Researcher: The target is the regulatory protein RecX from Gammaproteobacteria: MIWTRTSKTTGGASADRQTVEPAAIRAKALELLARREHARLELRQKLVQRGFPAECIDPVLDQLAKEHLLDESRYAELYACSRAGKGYGPLRIARELRERGVSQELVDQTLSKLEDDWPLNLRELHRKRFKSLIPAHATERMQQIRVFRQHGFTLEQIKHLFDLTT

The starting nanobody, numbered sequentially along its chain, is: EVQLQASGGGFVQPGGSLRLSCAASGSISSRIPIGWFRQAPGKEREFVSAIIVIGGGRSYYADSVKGRFTISRDNSKNTVYLQMNSLRAEDTATYYCAPIEDAFEYDDFRYWGQGTQVTVSS

Co-folded model of the target and the binder:
């Protein structure tokens, strides 16, 4: 005796995925972008935190990028220029941009635009922190190098500074 | 900490003009990007414009103000200006100026000084 059974295919997918209209995701993204520039990763994370499904977010962010409303080049330039104006060098700014989800390629492009500014910014930091004092001893030189390295300047940039001030 | 003070707001008819000023209360590096932001009642603050000096210099504008607003900087007066032309009812807000770094570091805008009110009658 064989029981015939109507089988419903119950998908193992969870998924009463609330169908989230792209317009709702777009509206929230535009609110966030209206406040300031964002990196894509940052904006995506904020939208996930608001309860939007990640697979619904990405097409909206792609469209906003096509429209230049989401623009990581503008974001990276504003961020890098702001940090450089505070006395930070390229190594630190690169690390900070990467932590914020900016691609290495875009980081390199952004920082290359500041190539003529790094020597001027390091000289200003030297003036502010050390009154442009030339270190008299190896210990004092290493102390200044440590501060400049902490601010993210390369050893080549620091050497160039000391060559110009000797 | 350097405080930036926004001023120059007022009442204006649609199509009118105003110039806002952003003056530092102390020394401010000419190399720090400065931005204008605004907040209408019941809304979040929004970006309006920014000016940077490094990297050959550039000005940025929100799409809603492009072609109507112009940002400029006078380093001899340590002041940033926002020239607002062709004003609309939608431009009614309190306007604030701040270093752009504060917008990246603090989503709640806690370092914003007093704003200046701009009211455009509809």

Where does it sit?

Modeller: On a mostly helical surface, where the target's Tyr75, Leu78, Tyr79 and Cys81 lie among charged residues such as Arg36, Glu77, Lys86 and Asp117. All structures and outcomes here are computed predictions, unconfirmed by experiment. Each mutant is compared with the template, the best design so far. Substitutions are always in the binder, and their contact partners in the target.

Researcher: Pro33 in CDR1 touches Cys81 and Ser82, and Ile54 in CDR2 touches Cys81, Leu114 and Asp117. In CDR3, Glu101 pairs with Arg83 and Lys86, while Phe104 rests against Arg36, Tyr75, Leu78 and Tyr79. Can I order P33F/I54T/E101Y/F104Y without worrying about losing binding?

Modeller: No, predicted binding drops sharply. No reliable pose emerges, so no single substitution can be blamed.

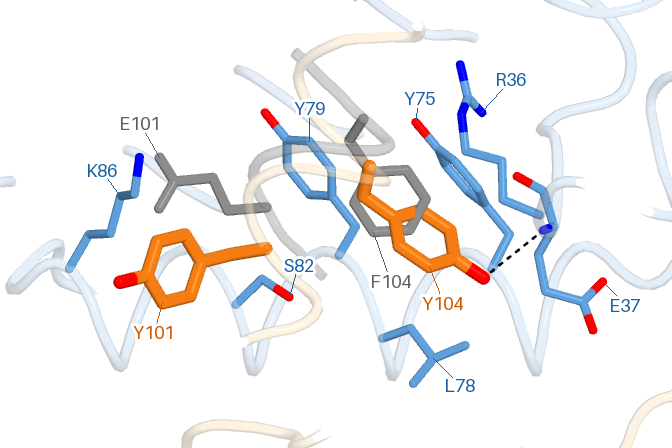
F104Y and E101Y near the target's Arg36, Tyr79 and Lys86, with old side chains gray, new ones orange and target residues blue. Only one of the repeated predictions is pictured each time, with dashes for its possible hydrogen bonds; the text follows the consensus of the predictions, so the two can differ.

Researcher: At the same positions, P33D/I54V/E101S/F104W: keep or toss?

Modeller: Toss; predicted binding is far worse, again without a dependable pose. Both mutants remove Glu101's charge, a possible but untested cause.

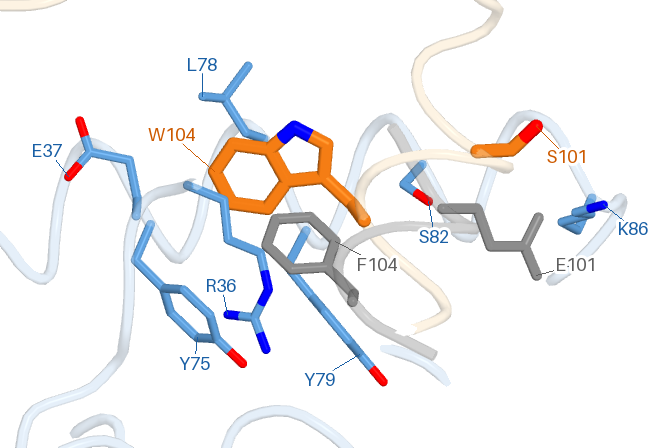
F104W and E101S near the target's Tyr75, Tyr79 and Lys86.

Researcher: In CDR3, Ala103 makes a backbone hydrogen bond with Arg36, and Tyr106 has no steady partner. Does A103M/Y106D bind more tightly?

Modeller: Yes, it is predicted to, and it becomes the template. Met103 keeps that bond and packs against Arg36 and Leu78. Asp106 forms salt bridges with Arg36 and Lys46, despite the target's Glu42 nearby. The binder's Phe104 loses Arg36, and its Asp107 loses a backbone bond with Arg35. Added packing and charge pairing could both contribute.

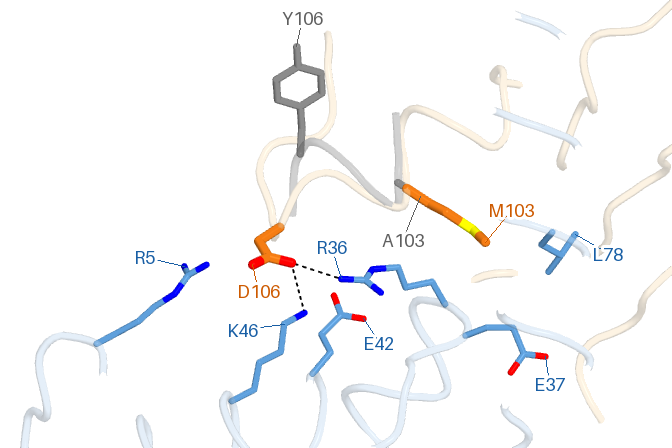
A103M and Y106D with the target's Arg36, Glu42, Lys46 and Leu78.

Researcher: Arg58 in CDR2 forms a salt bridge with Glu77; Asp107 now has no steady contact. Might R58Y/D107E bind more poorly?

Modeller: Yes, much poorer binding is expected. Tyr58 only grazes Glu77, and Glu107 finds no partner. The lost salt bridge is the likeliest cause.

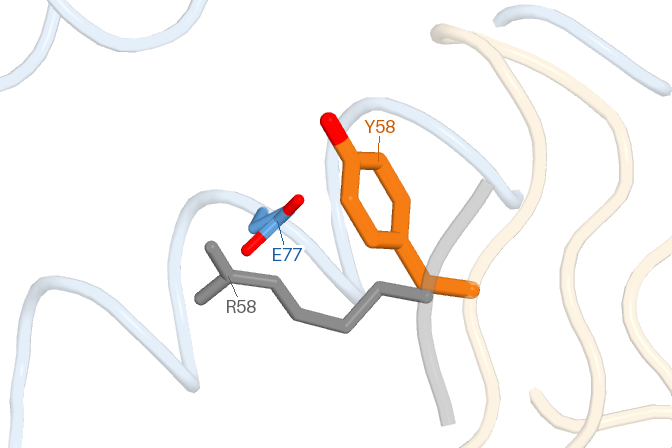
R58Y beside the target's Glu77.

Researcher: Arg31 in CDR1 engages Asp117, Leu120 and Asn121, and Ile52 in CDR2 touches Cys81. Met103 and Phe104 both meet Leu78. How would R31T/I52Y/M103D/F104Y change engagement?

Modeller: It weakens predicted engagement greatly, leaving no trustworthy pose. Removing Arg31's charge or placing an acid beside Leu78 might each hurt.

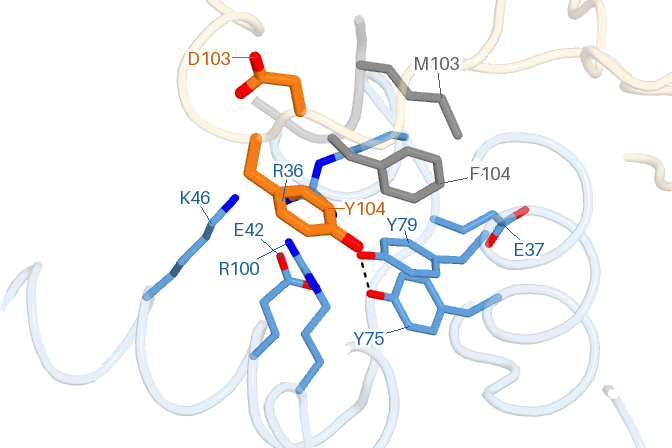
F104Y and M103D near the target's Arg36, Glu42 and Tyr75.

Researcher: Pro33 lies against Cys81 and Ser82, while Phe109 in CDR3 has no steady contact. Is P33R/F109L safe to order?

Modeller: No, binding likely drops steeply. Arg33 touches Cys81 and Gly85, Leu109 stays unengaged, and the binder's Glu101 loses its salt bridge with Lys86. Arginine may suit this basic neighbourhood poorly, though either substitution could disturb the loops.

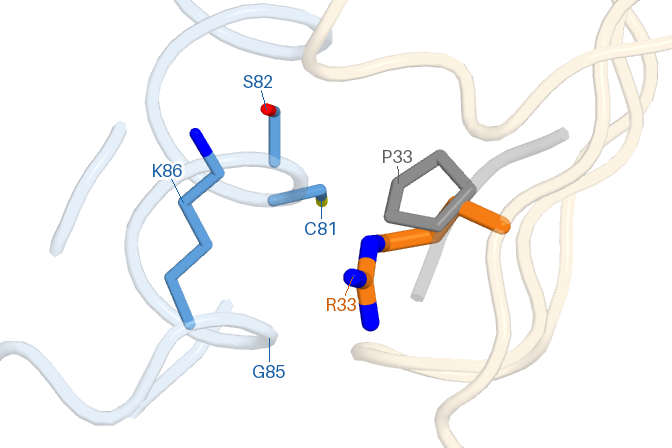
P33R with the target's Cys81, Ser82, Gly85 and Lys86.

Researcher: Arg31 pairs with Asp117, Ile32 grazes Gly85, Ile54 covers Cys81 and Leu114, and Glu101 pairs with Arg83 and Lys86. Keep or toss R31K/I32S/I54N/E101D?

Modeller: Toss; modelled binding worsens greatly. Lys31 retains only the hydrogen bond to Asn121, Ser32 has no partner, and Asn54 loses Cys81. Asp101 holds Lys86 but loses Arg83. Preserving charge may not suffice when reach and shape change.

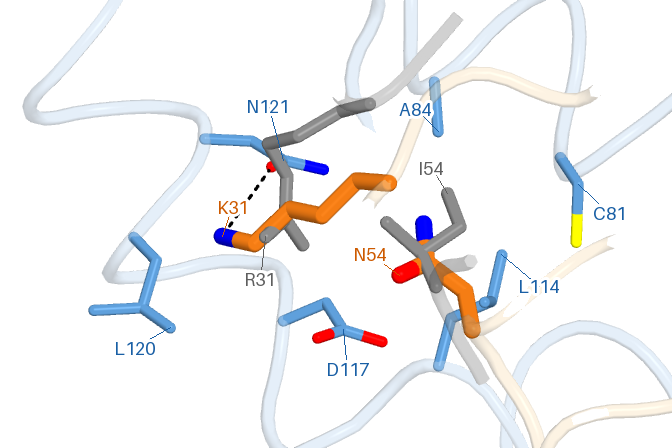
I54N and R31K with the target's Cys81, Leu114, Asp117 and Asn121.

Researcher: Ile54 and Phe104 supply nonpolar packing, and Glu101 and Asp106 supply salt bridges. Does I54N/E101N/F104V/D106W bind more tightly?

Modeller: No, predicted binding is far weaker, with no credible pose. Losing both acids and an aromatic ring plausibly removes too much at once.

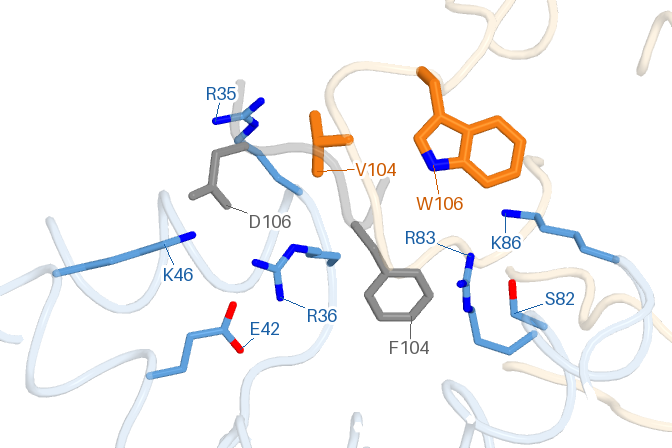
F104V and D106W near the target's Arg36, Lys46 and Ser82.

Researcher: Ile54 contacts Cys81, Leu114 and Asp117. Might I54V alone bind more poorly?

Modeller: Yes, poorer binding is expected. Valine is one carbon smaller but keeps all those partners, so the contacts don't explain the drop.

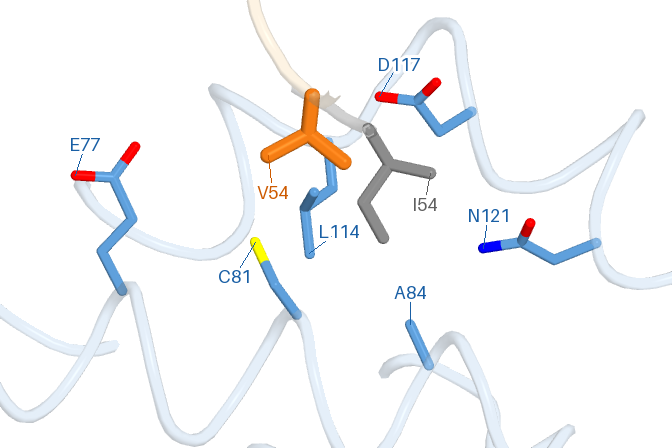
I54V with the target's Cys81, Leu114 and Asp117.

Researcher: Asp107 has no lasting partner. How would D107G change engagement?

Modeller: It weakens predicted engagement. Gly107 makes no steady contact either, while the binder's Ile54 gains Ala84 and its Met103 gains Glu37. That doesn't account for the loss; glycine may loosen CDR3.

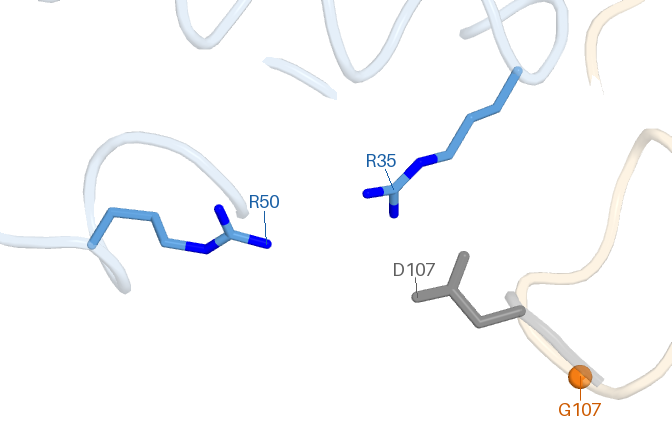
D107G near the target's Arg35 and Arg50.

Researcher: Phe104 sits against Tyr75, Leu78 and Tyr79. Can I order F104W by itself without losing binding?

Modeller: Yes, binding should improve, and this becomes the template. Trp104 keeps those partners, reaches Arg36 and hydrogen-bonds to Ser82. Its larger ring and hydrogen-bond donor apparently outweigh the loss of Glu101's salt bridge with Lys86. The earlier mutant containing F104W probably suffered from its other substitutions.

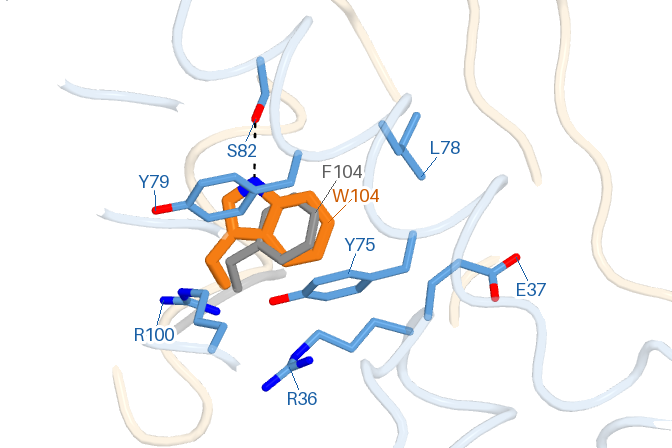
F104W with the target's Arg36, Tyr75, Leu78, Tyr79 and Ser82.

Researcher: Ala50 in CDR2 skims Leu78, Arg58 pairs with Glu77, Glu101 pairs with Arg83, and Trp104 bonds to Ser82. A50W/R58Y/E101D/W104Y: keep or toss?

Modeller: Toss; predicted binding is much worse. Trp50 packs against Leu78, but the binder's Tyr60 loses that contact. Tyr58 disengages, and Asp101 pairs with Lys86 instead of Arg83. Tyr104 gives up Arg36 and Ser82, bonding to Tyr79's backbone. These losses probably add up.

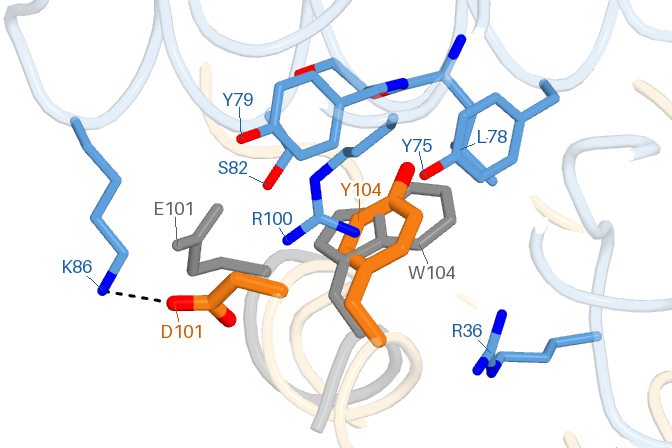
W104Y and E101D with the target's Arg36, Tyr79, Ser82 and Lys86.

Researcher: In CDR2, Ile52 touches Leu78 and Cys81, Ile54 covers Cys81 and Leu114, and Gly55's backbone bonds to Asp117. Ile100 in CDR3 touches Ser82. Does I52V/I54G/G55F/I100T bind more tightly?

Modeller: Yes, tighter binding is predicted, making it the template. Val52 keeps Cys81, and Gly54 only brushes its old partners. Phe55 spreads across Glu77, Cys81, Lys113 and Leu114, while Thr100 hydrogen-bonds to Ser82. The ring may take over Ile54's packing role, with glycine making room, but no substitution is isolated here.

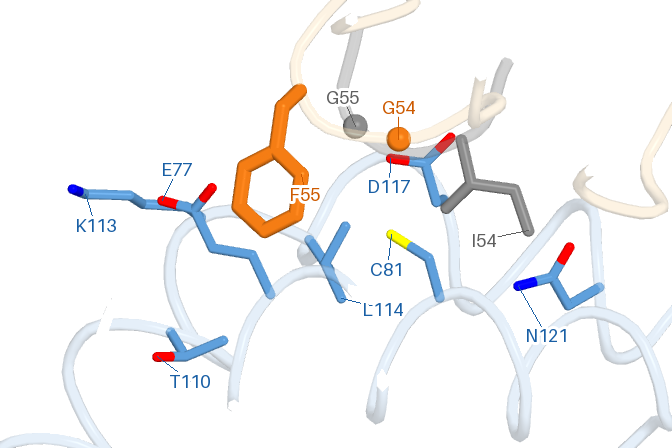
G55F and I54G with the target's Glu77, Cys81, Lys113 and Leu114.

Researcher: Ile32 just grazes Gly85. Might I32V bind more poorly?

Modeller: No, predicted binding is similar, and the template stays. Val32 also grazes Gly85, so the missing carbon probably matters little.

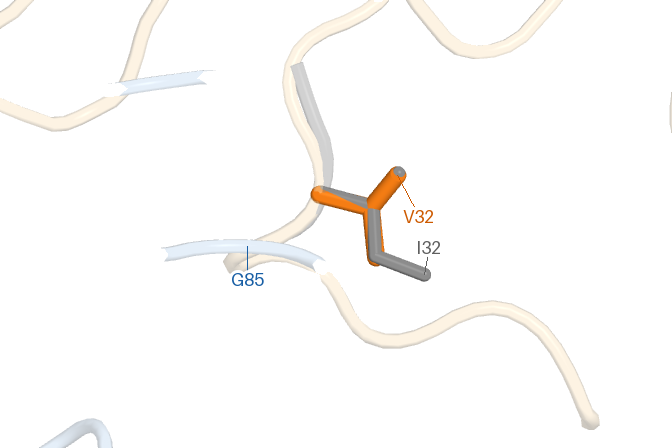
I32V beside the target's Gly85.

Researcher: Arg31 pairs with Asp117, Pro33 touches Cys81, Ala50 skims Leu78, and Asp106 pairs with Arg36 and Lys46. How would R31F/P33R/A50D/D106Y change engagement?

Modeller: Predicted engagement weakens drastically, with no reliable pose. Removing charged partners while adding charges near uncharged packing surfaces may explain it.

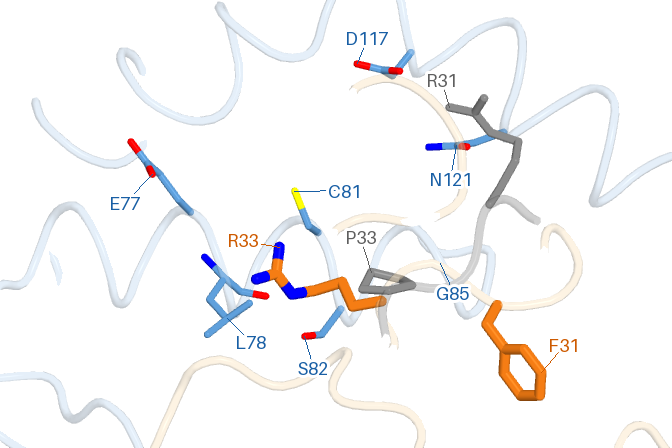
R31F and P33R overlaid on the template's pose, near the target's Cys81, Asp117 and Asn121.

Researcher: Phe55 covers Cys81 and Leu114, Met103 touches Leu78, Trp104 bonds to Ser82, and Asp106 pairs with Arg36 and Lys46. Can I safely order F55S/M103A/W104F/D106N?

Modeller: No, binding likely falls sharply. Ser55 trades packing for a backbone bond with Asp117, Ala103 loses Leu78, Phe104 loses Ser82, and Asn106 has no steady partner. Glu101 regains its salt bridge with Lys86, apparently too little to compensate.

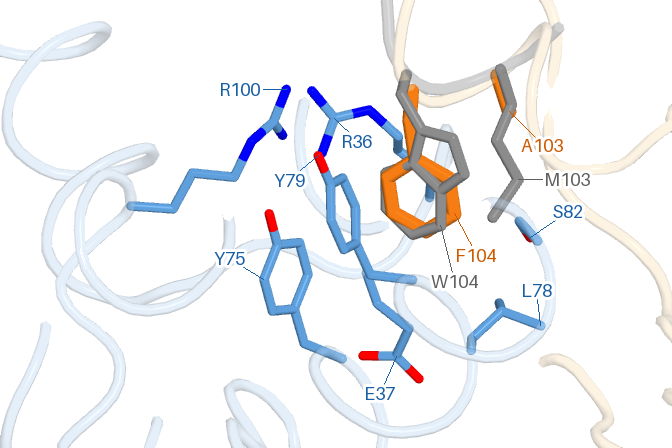
W104F and M103A with the target's Arg36, Leu78, Tyr79 and Ser82.

Researcher: Phe55 lies across Glu77, Cys81, Lys113 and Leu114. Keep or toss F55Y?

Modeller: Either; predicted binding is about the same, so the template keeps phenylalanine. Tyr55 retains that packing and adds a hydrogen bond to Thr110's backbone, suggesting the ring matters more than the hydroxyl.

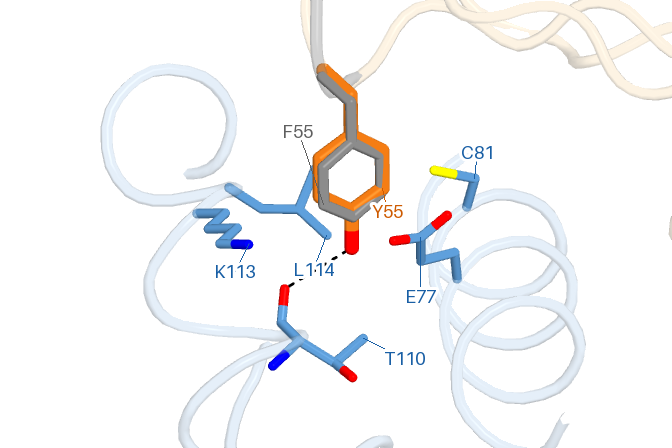
F55Y with the target's Cys81, Thr110, Lys113 and Leu114.

Researcher: Which design is best overall?

Modeller: The one carrying I52V/I54G/G55F/I100T/A103M/F104W/Y106D, with a confidently modelled interface and far better predicted binding than the start: EVQLQASGGGFVQPGGSLRLSCAASGSISSRIPIGWFRQAPGKEREFVSAIVVGFGGRSYYADSVKGRFTISRDNSKNTVYLQMNSLRAEDTATYYCAPTEDMWEDDDFRYWGQGTQVTVSS

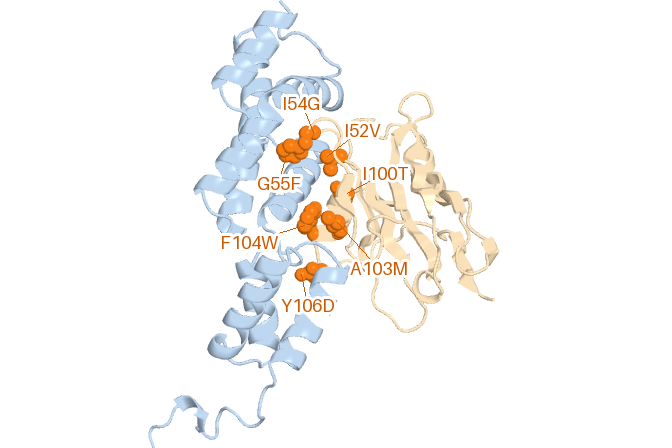
The final complex, with the target pale blue, the binder pale orange and side chains that differ from the start as orange spheres.

Researcher: What does this target want from a binder?

Modeller: The predictions favor two aromatic anchors. Tryptophan at binder position 104, the only substitution shown to help alone, covers the target's Tyr75, Leu78 and Tyr79 and bonds to Ser82. Phenylalanine or tyrosine at 55, alongside Gly54, covers the target's Cys81 and Leu114. The binder's Pro33, Val52, Thr100 and Met103 add contacts around the target's Leu78, Cys81 and Ser82, and framework residues Phe47 and Tyr60 also meet Leu78.

Around these, the predictions favor matched charges: binder Arg31 to target Asp117, Arg58 to Glu77, Glu101 to Arg83, and Asp106 to Arg36 and Lys46. Mutants that replace these residues, or put charge at 33, 50 or 103, fare badly, although always with other substitutions present. Avoid assuming that a conservative or contact-free change is harmless: I32V is neutral, but I54V and D107G each weaken predicted binding.